Mutating a minibinder against a DUF6972 protein

The target is a DUF6972 domain-containing protein from Cyanophyceae: MSGIDRELTLETRTSLIDKHLPGTQKAESELESEGIVHLFNDRETMERVVTEIKLRGERTGSDDLEDNYERYGLYFSEPIGYILKADGTRIPLQYGEIKIKKTTGKYHVIPRTRPRTSY

The starting minibinder: MTEAEQIERSFRRLRRAAPNNPEFADVVEDHYDDYLWDGDHRRTRRVLRRLIRRARRIAEEQQQ

Predicted structure:
């Protein structure tokens, strides 16, 4: 079954949301201090990615007992975001992932290259 | 230095090394987000040891 068929509550902490949005203080600070940041193209894209994953995302990382999160994700046909390096280099990202914290039921969304695998 | 400061330093080192491997950068960012979200120092230190070993293997492979 694809998609998410239950109500979800957005995580409101800006350190988890704003760091993935271009032009925010958190994203700019992180690029400066860490040299790299993962960004959606814009907020409208982030919201569209959430909507699409809720409708047709695939569950990944199922039954990983050390993973505190349920994960649903989706490949998009065009980039939805990018990795930005301090030197200005951008690497396109086409996978979006909703992470749902098992203990609270809250979620946030991240842009990435692919579904999480074992590290 | 506190445990939190040690964890932040370790992630910074890994994140700066990640620019040469986008898939590893994903994994590091994902775990850093998890740490920010749950604050679990014990699990995070365990994860960091595994990520550091992986980073060393990636660096060795790139020297070939």
């Amino acid at each position: 079954m694809s998609g998410i068929d239950r109500e979800l509550t957005l995580e409101t902490r800006t350190s988890l949301i704003d760091k993935h949005l271009p032009g925010t203080q958190k994203a700019e600070s992180e690029l400066e201090s860490e040299g790299i940041v993962h960004l959606f193209n814009d907020r409208e894209t982030m919201e569209r990615v959430v909507t699409e994953i809720k409708l047709r995302g695939e569950r990944t990382g199922s039954d990983d007992l050390e993973d505190n999160y349920e994960r649903y994700g989706l490949y998009f046909s065009e980039p939805i975001g990018y990795i930005l390096k301090a030197d200005g280099t951008r690497i396109p990202l086409q996978y979006g992932e909703i992470k749902i914290k098992k203990t609270t039921g809250k979620y946030h969304v991240i842009p990435r290259t692919r579904p999480r695998t074992s590290y | 230095m506190t445990e939190a400061e040690q964890i932040e330093r370790s992630f910074r080192r890994l994140r700066r090394a990640a620019p040469n491997n986008p898939e590893f950068a994903d994994v590091v960012e994902d775990h850093y987000d998890d740490y920010l979200w749950d604050g679990d120092h014990r699990r995070t230190r365990r994860v960091l040891r595994r990520l550091i070993r992986r980073a060393r293997r990636i660096a060795e492979e790139q020297q070939q």

Every structure and outcome here comes from a model's prediction, not from an experiment.

1. Q: Does Asp30Ala/Trp37Leu rate as positive, negative or null for affinity against the starting design, the initial template? A: Negative, the model predicts. In the template, binder Asp30 forms salt bridges with target Arg71, Lys99, Arg112 and Arg116, while binder Trp37 nestles among target residues including Leu16, Tyr69 and His108. The candidate cannot be placed reliably, so losing the charge or the large ring is only a possible cause.

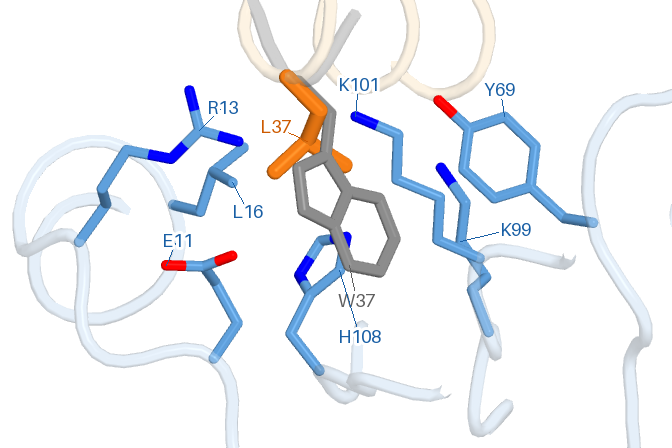
Trp37Leu laid onto the template's pose, with the old side chain gray, the new one orange, and target residues including Leu16, Tyr69 and His108 blue. The close-ups each come from a single predicted structure, whose polar contacts are dashed; a bond that most other predictions lack is treated as absent in the text.

2. Q: Is Asp26Arg/Asp34Ile expected to enhance or reduce affinity? A: It is expected to reduce it. On binder helix 2, Asp26 hydrogen-bonds to target His38 and Thr113, and Asp34 pairs with target Arg71, Lys99 and Arg116. No dependable complex emerges for the candidate, but this basic surface plausibly disfavors trading two acids for a cation and a hydrocarbon.

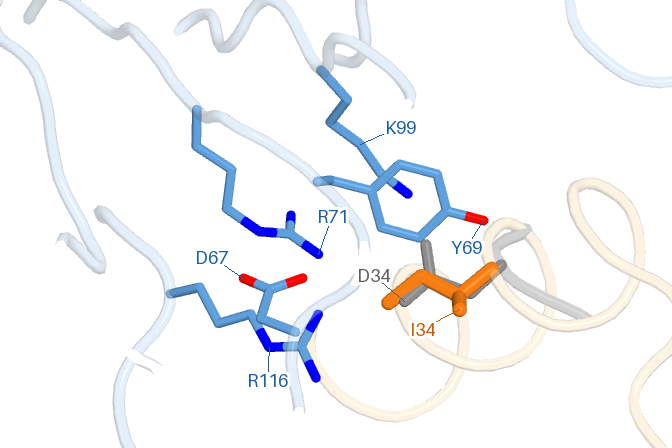
Asp34Ile laid onto the template's pose, with target Tyr69, Arg71, Lys99 and Arg116.

3. Q: Does Tyr32Arg/Asp33Glu improve, impair or maintain binding? A: It is predicted to improve it greatly, and becomes the template. Binder Tyr32 only grazes the target, whereas Arg32 forms salt bridges with target Glu30 and Glu34, despite the target's nearby Lys19. Binder Glu33 keeps the aspartate's bonds to target Lys19 and His20. The new bridges may outweigh those lost by binder Arg15 and Asp30, though neither mutation is tested alone.

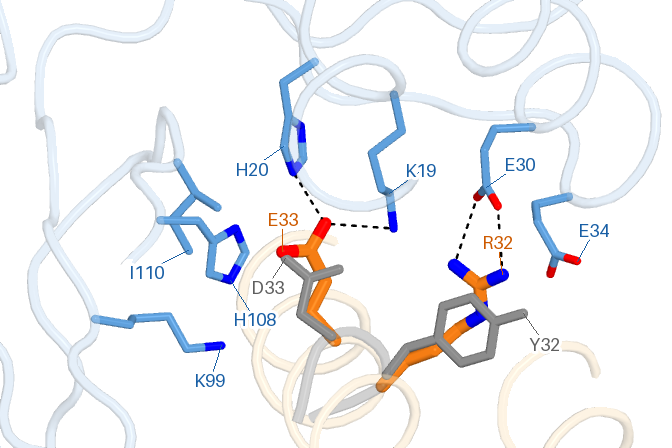
Tyr32Arg/Asp33Glu with target Lys19, His20, Glu30 and Glu34.

4. Q: Would Pro19Asp/Arg46His strengthen the binder's grip? A: No, the modelled grip is much weaker. In the binder's loop, Asp19 keeps the backbone hydrogen bond to target Lys85 and adds a salt bridge. On binder helix 3, His46 merely rests against target Glu66, where arginine forms a salt bridge. Losing that pair, or proline's rigidity, may cost more than the new bridge returns.

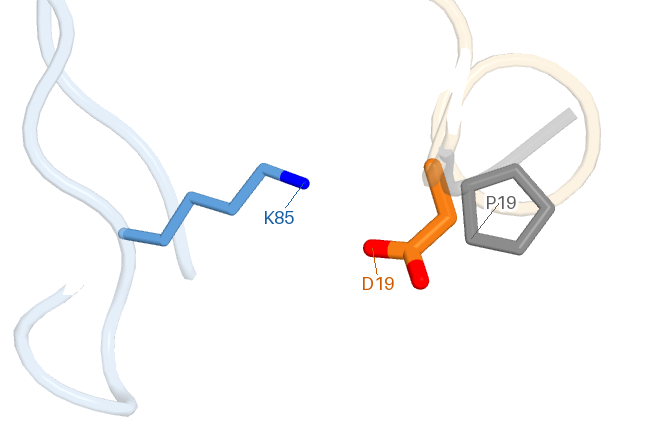
Pro19Asp beside target Lys85.

5. Q: Gain, loss or no change from Pro19Trp/Asp30Glu? A: A large predicted loss. Binder Trp19 leans on target Lys85 without the backbone hydrogen bond, and binder Arg12 parts from target Glu34. Binder Glu30 retains the bridges to target Arg71, Arg112 and Arg116, so an altered loop or the acid's extra length may be responsible.

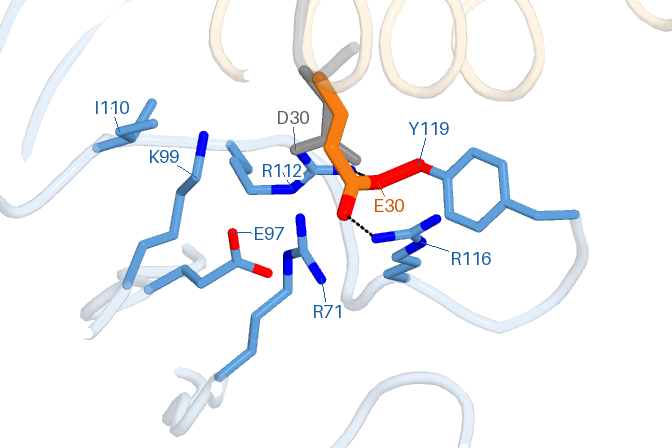
Asp30Glu among target Arg71, Glu97, Arg112 and Arg116.

6. Q: Where does Val27Thr/Asp30Ser stand relative to the template? A: Ahead in predicted binding, and it takes over as the template. Binder Thr27, like valine, only brushes the target. Binder Ser30 gives up the aspartate's salt bridges but hydrogen-bonds to target Arg116 and removes a negative charge from beside target Glu97. A small neutral group may fit better here, though the two mutations cannot be separated.

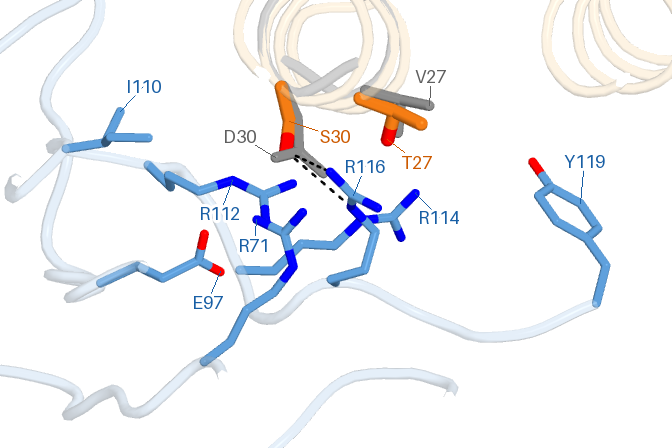
Val27Thr/Asp30Ser with target Glu97, Arg112, Arg116 and Tyr119.

7. Q: Is Pro19Gln/Arg32Lys positive, negative or null for affinity? A: Strongly negative, by prediction. Binder Gln19 preserves the backbone bond to target Lys85, but binder Lys32 pairs only with target Glu34, where arginine also reaches Glu30. Binder Arg12 and Glu29 lose salt bridges too. Arginine's broad charged tip and proline's stiffness may both matter.

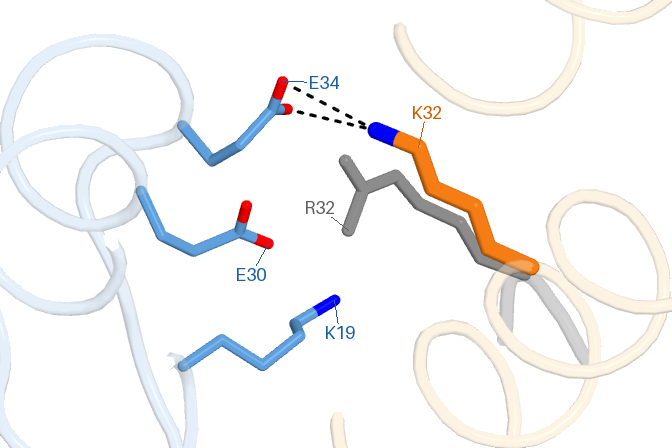
Arg32Lys with target Lys19, Glu30 and Glu34.

8. Q: Is Asp38Ala/Arg54Pro expected to be affinity-enhancing or affinity-reducing? A: Expected to be sharply reducing. In the template, binder Asp38 hydrogen-bonds to target Tyr69, and binder Arg54 lies against target Tyr119. The candidate's placement is too uncertain to read, but alanine's side chain cannot hydrogen-bond, and proline may disrupt helix 3.

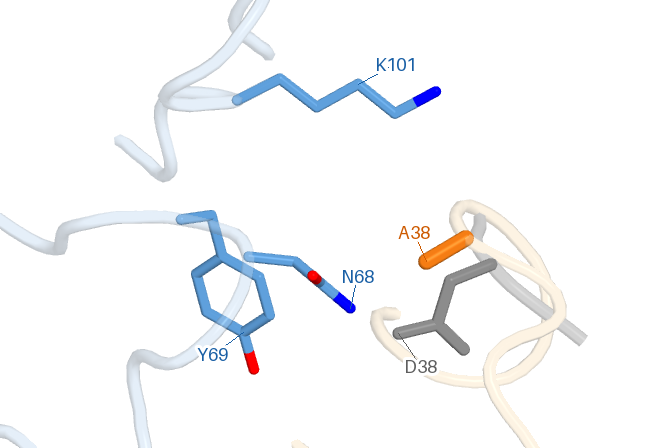
Asp38Ala laid onto the template's pose, with target Asn68, Tyr69 and Lys101.

9. Q: Is Arg15Asn/Ser30Glu likely to improve, impair or maintain binding? A: It is predicted to impair it badly. On binder helix 1, Asn15 still touches target Ile36 but lacks arginine's bonds to target Glu34. Binder Glu30 replaces serine's hydrogen bonds with bridges to target Arg71, Arg112 and Arg116, yet sits near target Asp67, and binder Trp37 loses some packing. Added salt bridges apparently do not cover these costs.

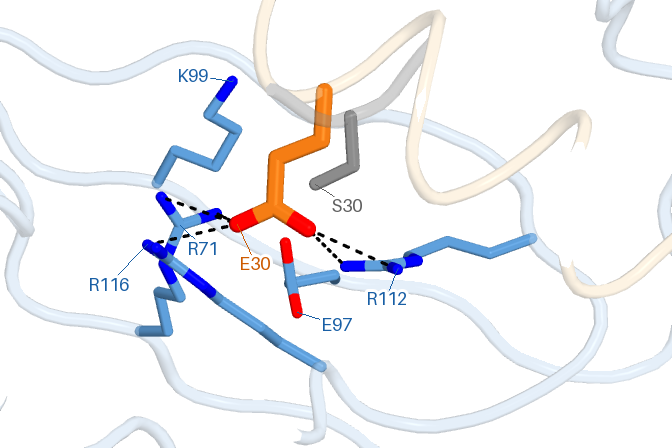
Ser30Glu among target Arg71, Glu97, Arg112 and Arg116.

10. Q: Would His31Ile/Leu36Trp tighten the binder's hold? A: No, the computed hold is weaker. Binder Ile31 meets target Tyr119 instead of Arg116, and binder Ser30 loses its backbone bond to that arginine. Binder Trp36 stays as peripheral as leucine. Reduced contact with target Arg116 may contribute, despite a new bridge from binder Arg43 to target Asp67.

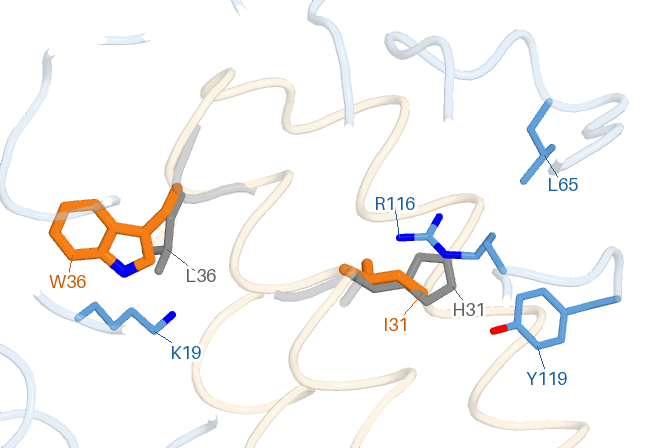
His31Ile/Leu36Trp with target Lys19, Leu65, Arg116 and Tyr119.

11. Q: Gain, loss or no change from Arg15Val/Val47Leu? A: Essentially no predicted change, so the template stays. Binder Val15 keeps contact with target Ile36 while dropping the bonds to target Glu34, and binder Leu47 loses valine's contact with target Leu65. The contacts do not explain why these losses are tolerated.

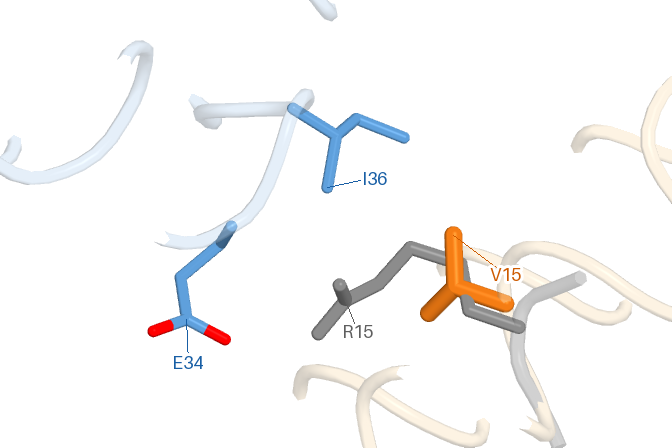
Arg15Val beside target Glu34 and Ile36.

12. Q: How does Ala25Val/Val47Glu compare with the template? A: It is ahead in modelled binding and becomes the template. Binder Val25, like alanine, only skims target Ile36. On binder helix 3, Glu47 trades contact with target Leu65 for a salt bridge to target Arg116. That charge pairing is a plausible cause, though no candidate isolates it.

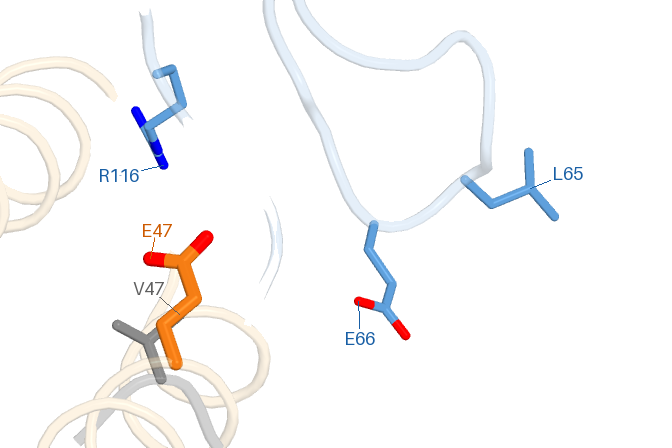
Val47Glu with target Leu65, Glu66 and Arg116.

13. Q: Does Glu23Asp/Glu29Asp rate as positive, negative or null for affinity? A: Roughly null in the prediction, and it is not kept. Binder Asp23 adds a hydrogen bond to target Thr113 and a salt bridge to target Arg114, while binder Asp29 stays against target His38. Binder His31 and Glu47 lose bonds to target Arg116, perhaps cancelling the gains.

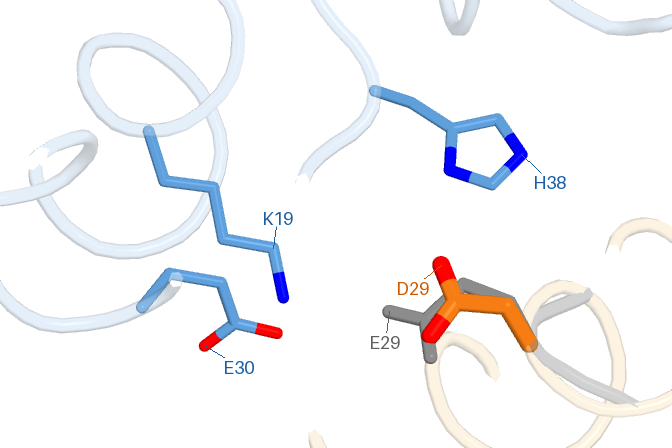
Glu29Asp with target Lys19, Glu30 and His38.

14. Q: Should Arg32Met/Glu33Ser enhance or reduce affinity? A: It is expected to reduce it greatly. The template's Arg32 pairs with target Glu30 and Glu34, and its Glu33 bonds to target Lys19 and His20. Neither replacement holds a lasting contact, and the binder docks differently, suggesting that this charged pair helps set its position.

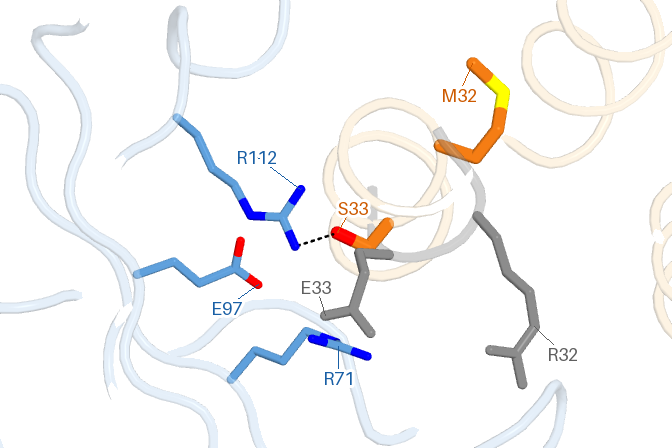
Arg32Met/Glu33Ser, with the old binder laid onto the new pose near target Arg71, Glu97 and Arg112.

15. Q: Does Glu23Trp/Asp34Gln improve, impair or maintain binding? A: It severely impairs predicted binding. The binder shifts: its residue 23 leaves target Arg114 for the surface around Leu16 and Lys19, and its Gln34 lies against target Ile36 and Lys85. Losing the aspartate's bridges to target Arg71, Lys99 and Arg116 may release an anchor, though tryptophan's bulk could also drive the move.

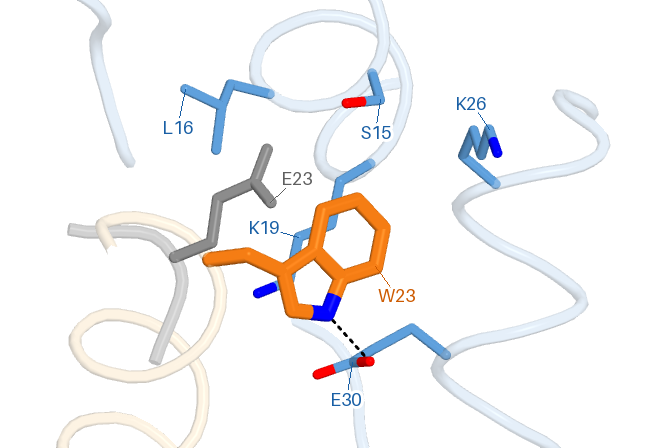
Glu23Trp, with the old binder laid onto the new pose near target Leu16, Lys19 and Glu30.

16. Q: Would Val25Phe/Arg46Met strengthen the grip on the target? A: No, it weakens the predicted grip. Binder Phe25 reaches target Lys85, where valine has little contact with anything, and binder His31 gains contact with target Tyr119. Binder residue 46 hardly meets target Glu66 before or after. These contacts leave the decline unexplained.

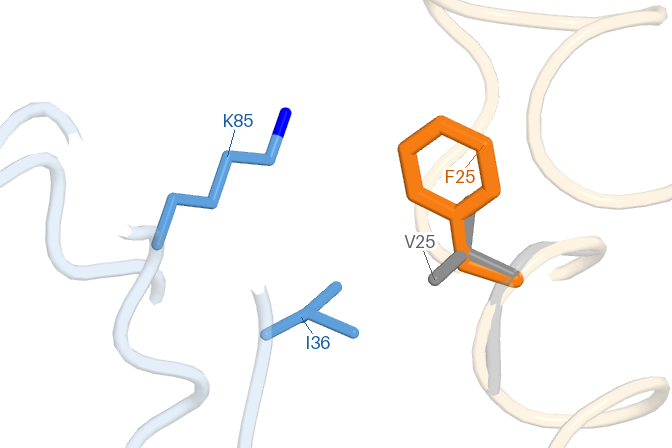
Val25Phe with target Ile36 and Lys85.

17. Q: Gain, loss or no change from Arg32Glu/Arg50Met? A: A large computed loss. Binder Glu32 forfeits the bridges to target Glu30 and Glu34 and puts a like charge beside the latter. Binder Met50 loses only a glancing contact with target Tyr119, so the charge reversal seems the likelier cause, although it is not tested alone.

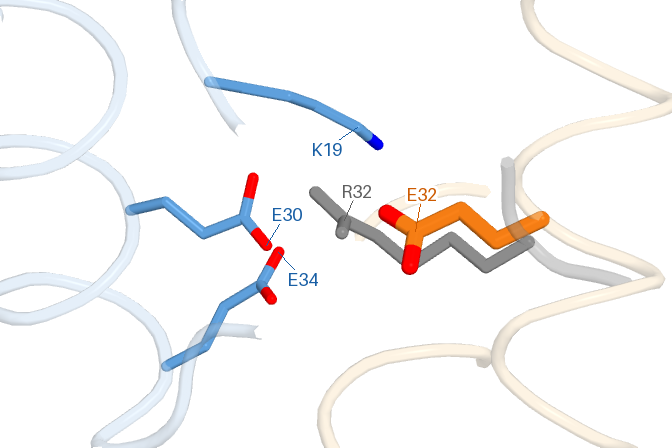
Arg32Glu with target Lys19, Glu30 and Glu34.

18. Q: Where does Pro22Thr/Asp40Asn stand against the template? A: About level in predicted binding, so the template is retained. Binder Thr22 rests on target Ile91 as proline does, while Asn40, in a binder loop, loses the hydrogen bond to target Asn68. Both positions appear tolerant of these changes.

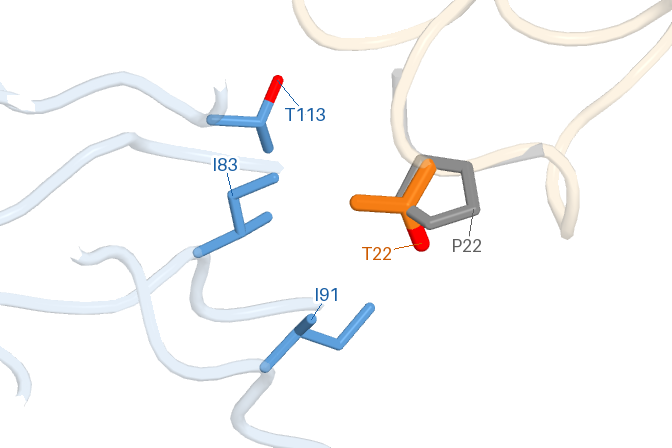
Pro22Thr with target Ile83, Ile91 and Thr113.

The best design overall carries Ala25Val/Val27Thr/Asp30Ser/Tyr32Arg/Asp33Glu/Val47Glu and is predicted to bind far better than the start: MTEAEQIERSFRRLRRAAPNNPEFVDTVESHREDYLWDGDHRRTRRELRRLIRRARRIAEEQQQ

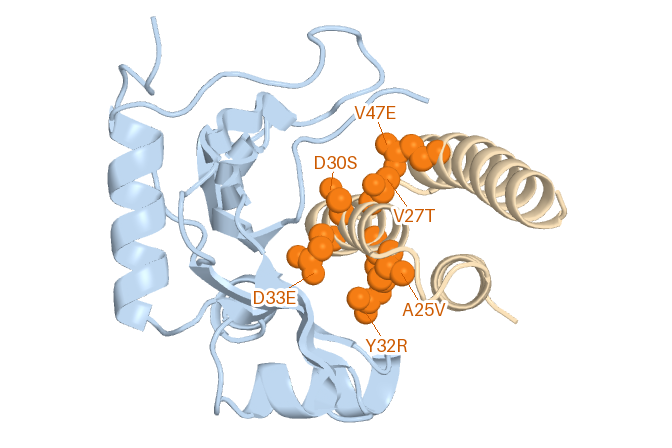
The final complex, with the target pale blue, the binder pale orange, and side chains that differ from the start as orange spheres.

What does this target want from a binder? The predictions favor an interface carried by binder helix 2, with charges matched locally, although paired mutations make each preference an inference. On the binder, they favor Arg32 spanning target Glu30 and Glu34, Glu33 facing target Lys19 and His20, and Trp37 against the patch around target Tyr69 and His108. Acids at binder positions 26, 34 and 47 suit the target's basic cluster of Arg71, Lys99, Arg112 and Arg116, while binder position 30, near target Glu97, seems best served by a small, polar serine. Keeping the binder's Pro19 and His31 is also favored.

Candidates fare worse in the predictions when they replace binder Arg32, even with lysine, remove the acids at 26, 34 or 38, shrink Trp37, place glutamate at 30, or put proline at 54 in helix 3. An extra salt bridge is no guarantee of better predicted binding, especially when contacts elsewhere are lost.